The starting design was an antibody Fv that sat across a short loop and the nearby helices of a helix-turn-helix domain protein from Microbacterium. Every structure here was predicted, and every binding outcome was inferred from those predictions rather than measured.

Target sequence: MTITATGEHALLTIDEVATELRRTPASVRWLIQDGQLKSGKLGGRRLIRRSDLNAWIEAAFAEAG

Starting design: VH: QVQLVQSGAEVKKPGSSVKVSCKASGGTISEYVISWVRQAPGQGLEWMGWILSSEGETNYAQKFQGRVIITADESSNTAYMELNSLKSEDTAVYYCAKDPGEKDGFGNTILNFYFDIWGQGTMVTVSS VL: DIVLTQTPLSLPVSLGDQASISCRSSQSLLHRLGETFLHWYLQKPGQSPKLLIYKVSNRASGVPDRFSGSGSGTDFTLKISRVEAEDLGVYFCSQDTYIDQITFGAGTKLELK

Folding the sequences together gives this model.
Amino acid sequence: MTITATGEHALLTIDEVATELRRTPASVRWLIQDGQLKSGKLGGRRLIRRSDLNAWIEAAFAEAG
Amino acid sequence: QVQLVQSGAEVKKPGSSVKVSCKASGGTISEYVISWVRQAPGQGLEWMGWILSSEGETNYAQKFQGRVIITADESSNTAYMELNSLKSEDTAVYYCAKDPGEKDGFGNTILNFYFDIWGQGTMVTVSS
Amino acid sequence: DIVLTQTPLSLPVSLGDQASISCRSSQSLLHRLGETFLHWYLQKPGQSPKLLIYKVSNRASGVPDRFSGSGSGTDFTLKISRVEAEDLGVYFCSQDTYIDQITFGAGTKLELK
Repeated sequence: MTITATGEHALLTIDEVATELRRTPASVRWLIQDGQLKSGKLGGRRLIRRSDLNAWIEAAFAEAG
Repeated sequence: QVQLVQSGAEVKKPGSSVKVSCKASGGTISEYVISWVRQAPGQGLEWMGWILSSEGETNYAQKFQGRVIITADESSNTAYMELNSLKSEDTAVYYCAKDPGEKDGFGNTILNFYFDIWGQGTMVTVSS
Repeated sequence: DIVLTQTPLSLPVSLGDQASISCRSSQSLLHRLGETFLHWYLQKPGQSPKLLIYKVSNRASGVPDRFSGSGSGTDFTLKISRVEAEDLGVYFCSQDTYIDQITFGAGTKLELK
């Protein structure tokens, strides 16, 4: 199941995020539960904004002090 | 080092099914992405699907969706590939292969699809 | 699916020659995570494929330094600086940019003249 979208307001499923990150859905759920990756519910489905995914990726490349 | 040992050669009739096994030693099969790849005689390599049984994840190439079932049995440390409704075009050597088993700093799986260890291959011949 | 085109399909060599094998993809293999998932295997007659190079340029364990990989985007090259008899066989490139669409090139046969 794919929600094809462009732009930073696009909505992604957990499976789509897992595929893009080359991780398992369980790993993505872990990131959400740990508070690292922001998500929300829409129509009973947990979805991730592309902008929030992008922010998570950018944060992972930032050095921590 | 992990080793993958596959079941022996099989001769099958069209319309039947085959189930090939892939037993791991020197490692735990559920910790790796196990892929199945086939090679028809004189042909190149064709990916069929993968399993990561520790996380309950499977994925099948679209060409084989509905005909292939990939499973693993932790107690026997063995992965299986079952191909149904066999046709003569399914005559090939079937390989299992494992990824390196990479984890991130939190212990979460990172998926890789370069295969550092391959089984020896299982010839499946489909003929009348 | 992403198509990988290898050239040449057959590469006759003398022992000691430098060999160069090309793999071209139908679209860029650069992943947004900054890596390129392009790999090389050698299959000797009667044997399983053996990993040589992963992620463009990383040699797998036990692979001699006469093997090198390079490239980016759509164009990739495997080089063998001095061909030895044990290097003869069929070389395949593979890619897994999308984890549900793993594909292989058709192969390049490295053989003696």

Numbering is sequential along each chain. Binder residues are marked heavy or light, and unmarked residues are the target's. The interface centred on target loop residue R22, held by a salt bridge from light D96, backbone hydrogen bonds and surrounding side chains. The heavy chain covered R23 to W30, while light CDR-L1 reached E20, L21, N54 and I57.

The first mutant combined heavy E55G and heavy L111F. The glutamate had hydrogen-bonded to T24, and the leucine had lain against R22 and R23, pairing backbones with R22. The predicted interface was much less stable. No reliable pose emerged, but a lost hydrogen bond or crowding at the loop could have been responsible.

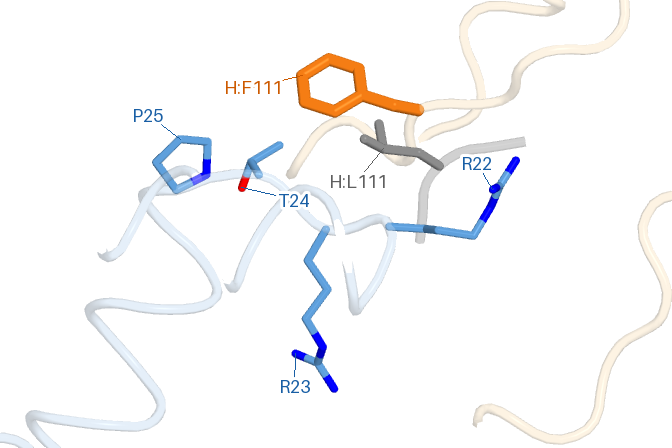
Heavy L111F near R22, R23 and T24, with the old side chain gray, the new one orange and target residues blue. In every panel, a dashed line is a polar contact in that particular model; the description keeps to bonds found in a majority of the models.

Heavy F106R, light L33E and light T97A changed residues that had touched W30, L21 and R22, respectively. They brought a steep decline in predicted binding, and the binder could not be placed with confidence. A charge beside hydrophobic L21 was one plausible cause.

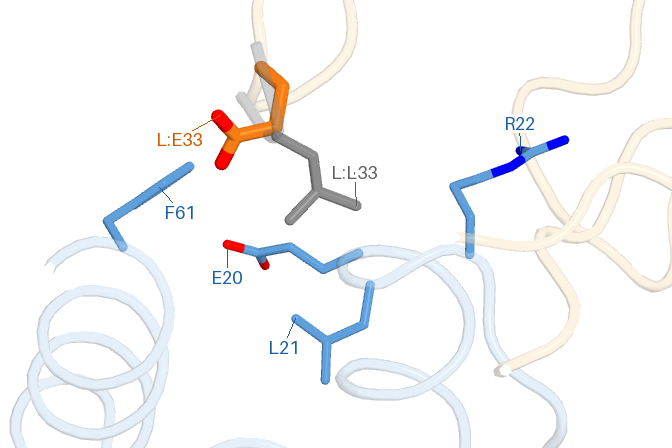
Light L33E near target E20, L21 and F61.

Heavy F106L altered a contact with W30, while light R32E reversed the charge of an arginine that had salt-bridged to E20, hydrogen-bonded to N54 and touched I57. Modelled binding went down sharply, leaving no dependable pose. Repulsion from E20 may have outweighed any benefit of removing a positive charge near R50.

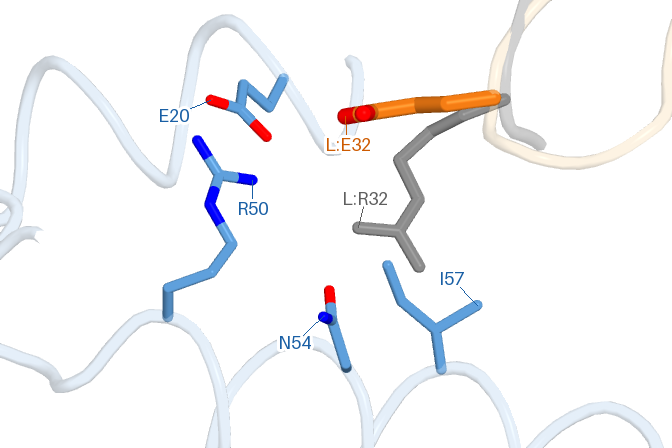
Light R32E among target E20, R50, N54 and I57.

Heavy E57G and light D96G removed side chains that had rested on P25 and paired with R22, respectively. Against the running best, still the starting design, they lowered predicted affinity. Heavy G57 made no lasting contact, and light G96 kept only the backbone hydrogen bond, so the missing salt bridge probably contributed.

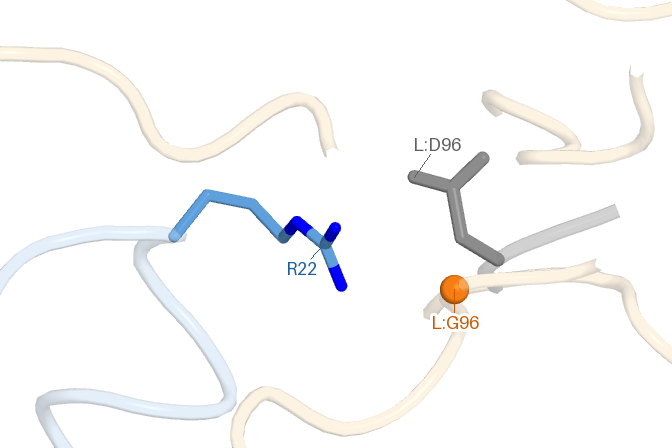
Light D96G beside target R22.

Heavy N108F, at a position against S27 and W30, came with heavy Y32S and light D100N, at positions without stable contacts. This mutant was impaired in predicted binding. The phenylalanine kept both neighbours, but heavy T109 slipped off T24 and light I99 off R22. The contacts did not reveal which substitution was responsible.

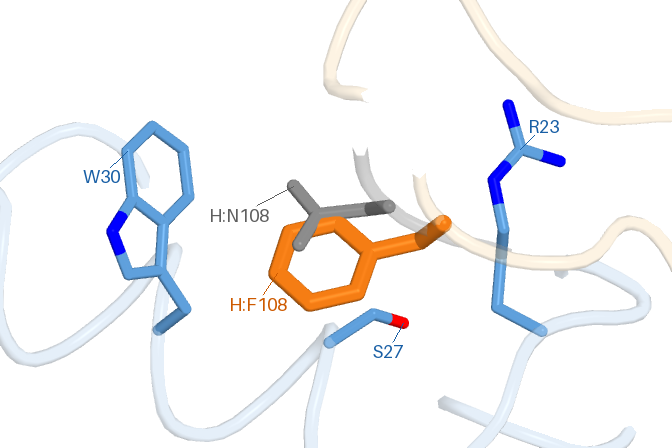
Heavy N108F near target R23, S27 and W30.

Light R32E and light L33Y replaced the arginine that had engaged E20, N54 and I57 and the leucine against L21. The modelled interface was far less stable, with no trustworthy pose. Charge reversal beside E20 was again a suspect, though the tyrosine could also have contributed.

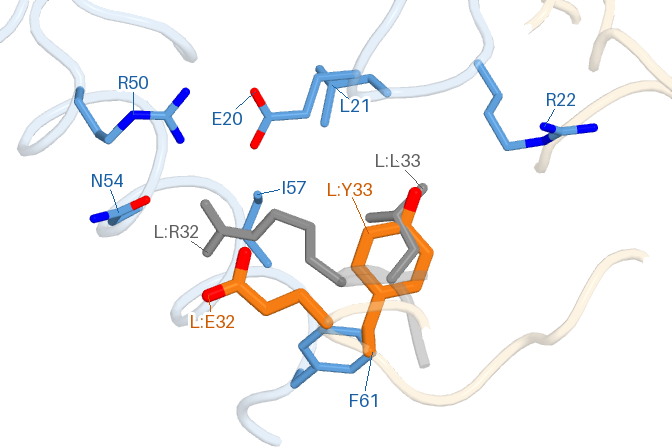
Light R32E and light L33Y, laid onto the earlier design's pose, near target E20, L21, N54 and I57.

Heavy I110F enlarged a residue that had only grazed R22, and light L33E changed the partner of L21. The result was a large decline in computed binding. No pose could be trusted, but the recurrence of light L33E suggested that a carboxylate suited this nonpolar patch poorly.

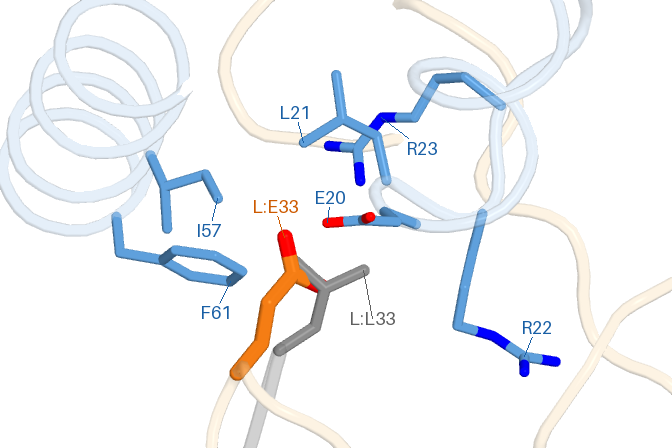
Light L33E near target L21, I57 and F61.

Heavy L111Y, light L33I and light T97F changed, in turn, the leucine against R22 and R23, the leucine on L21 and a backbone partner of R22. Predicted binding fell a long way, and the pose became uncertain. The new aromatic rings may have overfilled the space around R22.

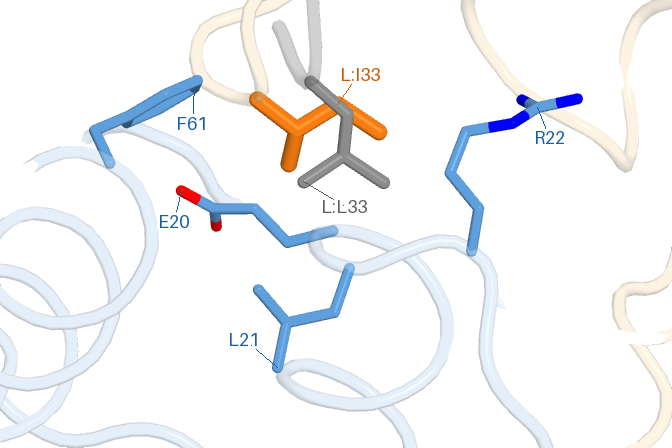
Light L33I near target L21, R22 and F61.

Heavy L111W changed the same loop contact, alongside light I99D, where isoleucine had touched T19 and R22. Relative to the running best, the pair greatly lowered expected affinity. With no convincing pose, tryptophan's bulk and the cost of burying an aspartate both remained possible explanations.

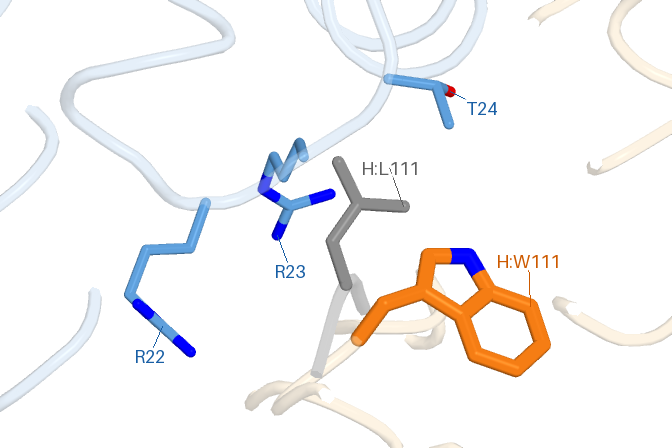
Heavy L111W beside target R22, R23 and T24.

Heavy N108F, facing S27 and W30, was next paired with light I99T, facing T19 and R22. This mutant was improved in predicted binding and became the running best. The phenylalanine lay against S27 and W30, the threonine still touched R22, and light H31 reached E20. Aromatic contact with W30 may have helped, but heavy N108F had also appeared in a losing mutant, so its companions evidently mattered.

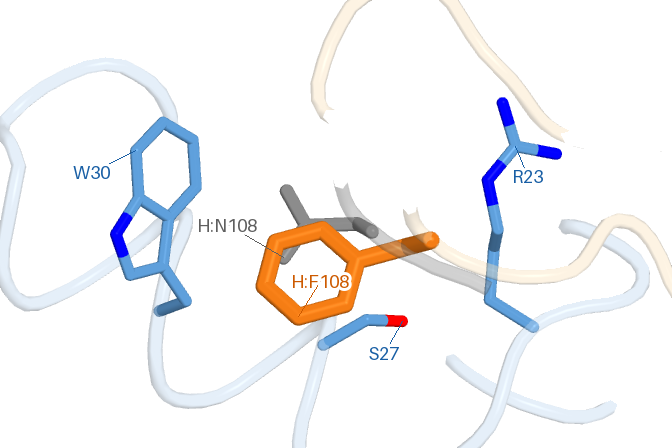
Heavy N108F beside target S27 and W30.

On that background, heavy E57Y replaced a glutamate that now touched T24 and P25 and hydrogen-bonded to the A26 backbone, while light D96Q neutralised the salt-bridge partner of R22. The interface was predicted to be much less stable, and no clear pose formed. Glutamine can hydrogen-bond to arginine but cannot balance its charge, which may explain part of the loss.

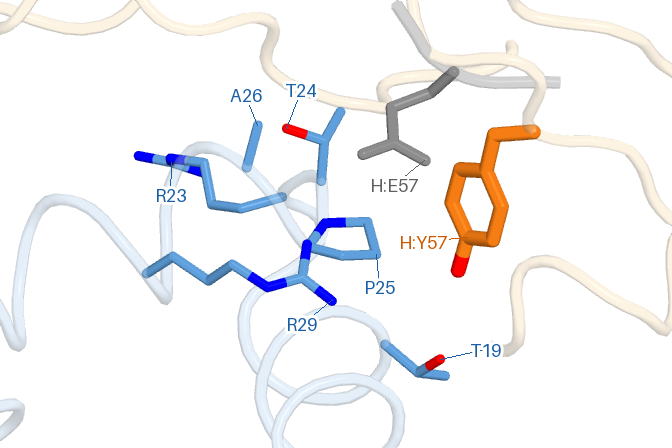
Heavy E57Y near target T24, P25 and A26.

Light L33F enlarged the leucine now against L21 and I57, and light D100P changed a residue without lasting target contact. They gave an improvement in modelled binding and were carried forward. The phenylalanine kept both neighbours, and light T99 gained a backbone hydrogen bond to T19. The ring may have filled the hydrophobic patch better, or the proline may have steadied CDR-L3.

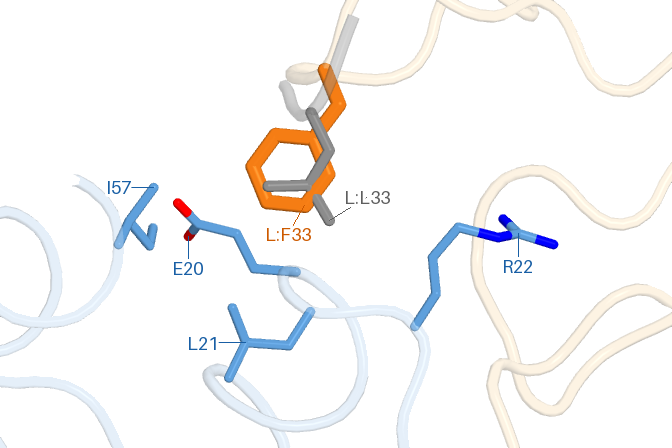
Light L33F beside target L21 and I57.

Heavy L111I, light D96G and light T97I all changed residues hydrogen-bonded through backbone to R22. Computed binding dropped steeply. Those bonds survived, but the R22 salt bridge disappeared, as did the bond from light T99 to T19. Backbone contacts apparently could not make up for these losses.

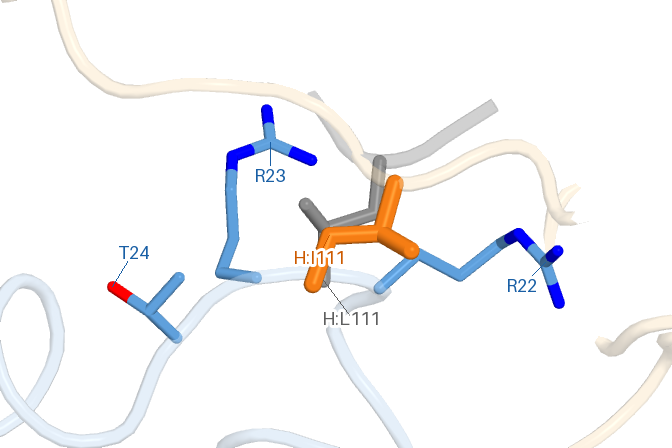
Heavy L111I near target R22, R23 and T24.

Heavy F108L removed the ring against S27 and W30, and light F37Q removed one against R22. Compared with the running best, they reduced predicted affinity. Both replacements kept those contacts, and the leucine added L31, but light H31 lost E20 and R22, and light R32 no longer rested on E20. The flat rings may have supported a closer fit.

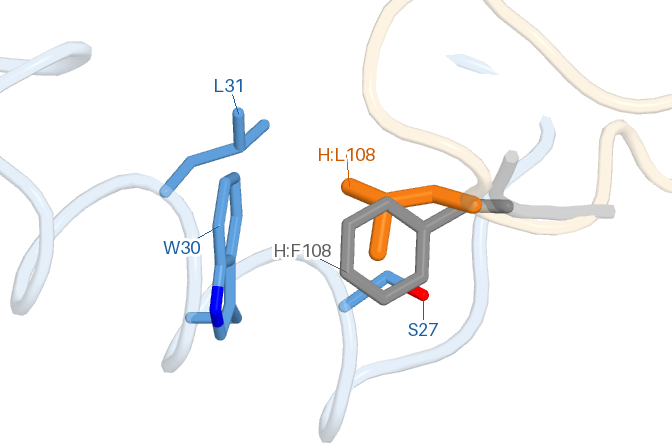
Heavy F108L near target S27, W30 and L31.

Heavy Y32N, at a position with no stable contact, came with heavy E57L and heavy F106R. The glutamate had touched T24, P25 and A26, and the phenylalanine W30, L31 and Q36. The mutant was improved in expected binding and became the running best. The leucine met D15 and P25, the arginine stayed on W30, heavy W50 reached T19 and heavy L52 reached T24. Removing a negative charge near D15 may have helped, as might a cation–π interaction with W30.

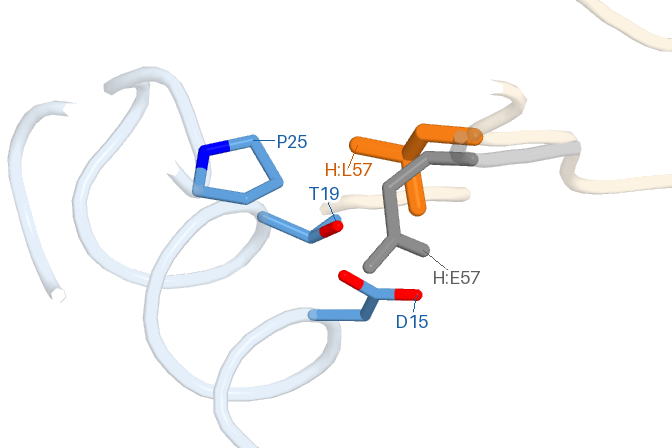
Heavy E57L near target D15, T19 and P25, with the old binder laid onto the new pose.

Heavy L52V shortened the residue against T24, and heavy L111I reshaped the one against R22 and R23. The modelled interface was far less stable. The isoleucine kept its contacts and added T24, but the valine fell away from the target, heavy L57 lost P25, and light T99 lost R22. Shorter reach or branching nearer the backbone may have shifted the fit.

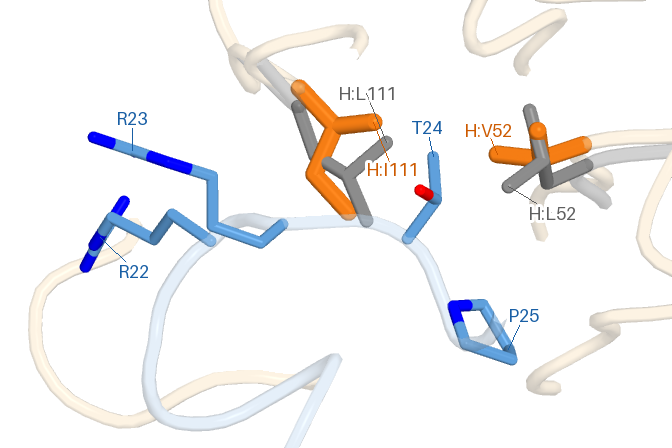
Heavy L111I and heavy L52V near target R22, R23, T24 and P25.

Heavy L57M changed the contact with D15 and P25, and light F33Y added a hydroxyl to the ring against L21, I57 and F61. Predicted binding went down. The tyrosine kept its neighbours, but the methionine touched only P25, heavy L52 left T24, and heavy E55 lost its bond to the A26 backbone. Methionine's flexibility or a hydroxyl in a nonpolar patch could have carried the cost.

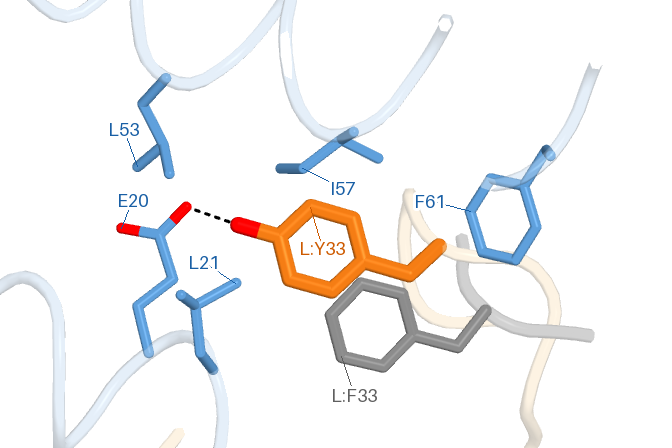
Light F33Y near target L21, I57 and F61.

The best design overall carried heavy Y32N, heavy E57L, heavy F106R and heavy N108F with light L33F, light I99T and light D100P. It was predicted to bind far better than the start, with moderate confidence in its modelled interface.

Final design: VH: QVQLVQSGAEVKKPGSSVKVSCKASGGTISENVISWVRQAPGQGLEWMGWILSSEGLTNYAQKFQGRVIITADESSNTAYMELNSLKSEDTAVYYCAKDPGEKDGRGFTILNFYFDIWGQGTMVTVSS VL: DIVLTQTPLSLPVSLGDQASISCRSSQSLLHRFGETFLHWYLQKPGQSPKLLIYKVSNRASGVPDRFSGSGSGTDFTLKISRVEAEDLGVYFCSQDTYTPQITFGAGTKLELK

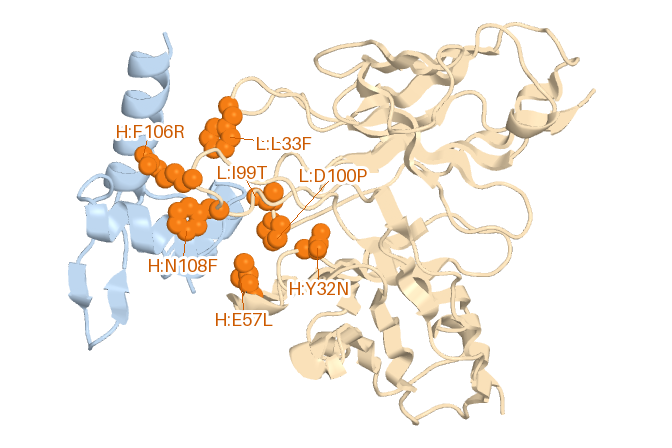
The final complex, with the target pale blue, the binder pale orange and side chains that differ from the start as orange spheres.

The predictions favored a binder that enclosed target R22, with aspartate at light 96 for the salt bridge, leucine at heavy 111, phenylalanine at light 37, and threonines at light 97 and light 99, the latter followed by proline. On the flanks, they favored phenylalanine at light 33 against L21, I57 and F61, and at heavy 108 against S27 and W30, where heavy 106 could be phenylalanine or arginine. Leucines at heavy 52 and heavy 57 covered T24, D15 and P25, while heavy E55 paired with R29 and light R32 hydrogen-bonded to N54.

They disfavored mutants that neutralised light 96, put an aromatic residue or isoleucine at heavy 111, shortened heavy 52, placed tyrosine at light 33, or introduced an acid at light 32, light 33 or light 99. No substitution was tried alone, so each of these preferences remains an inference from combinations.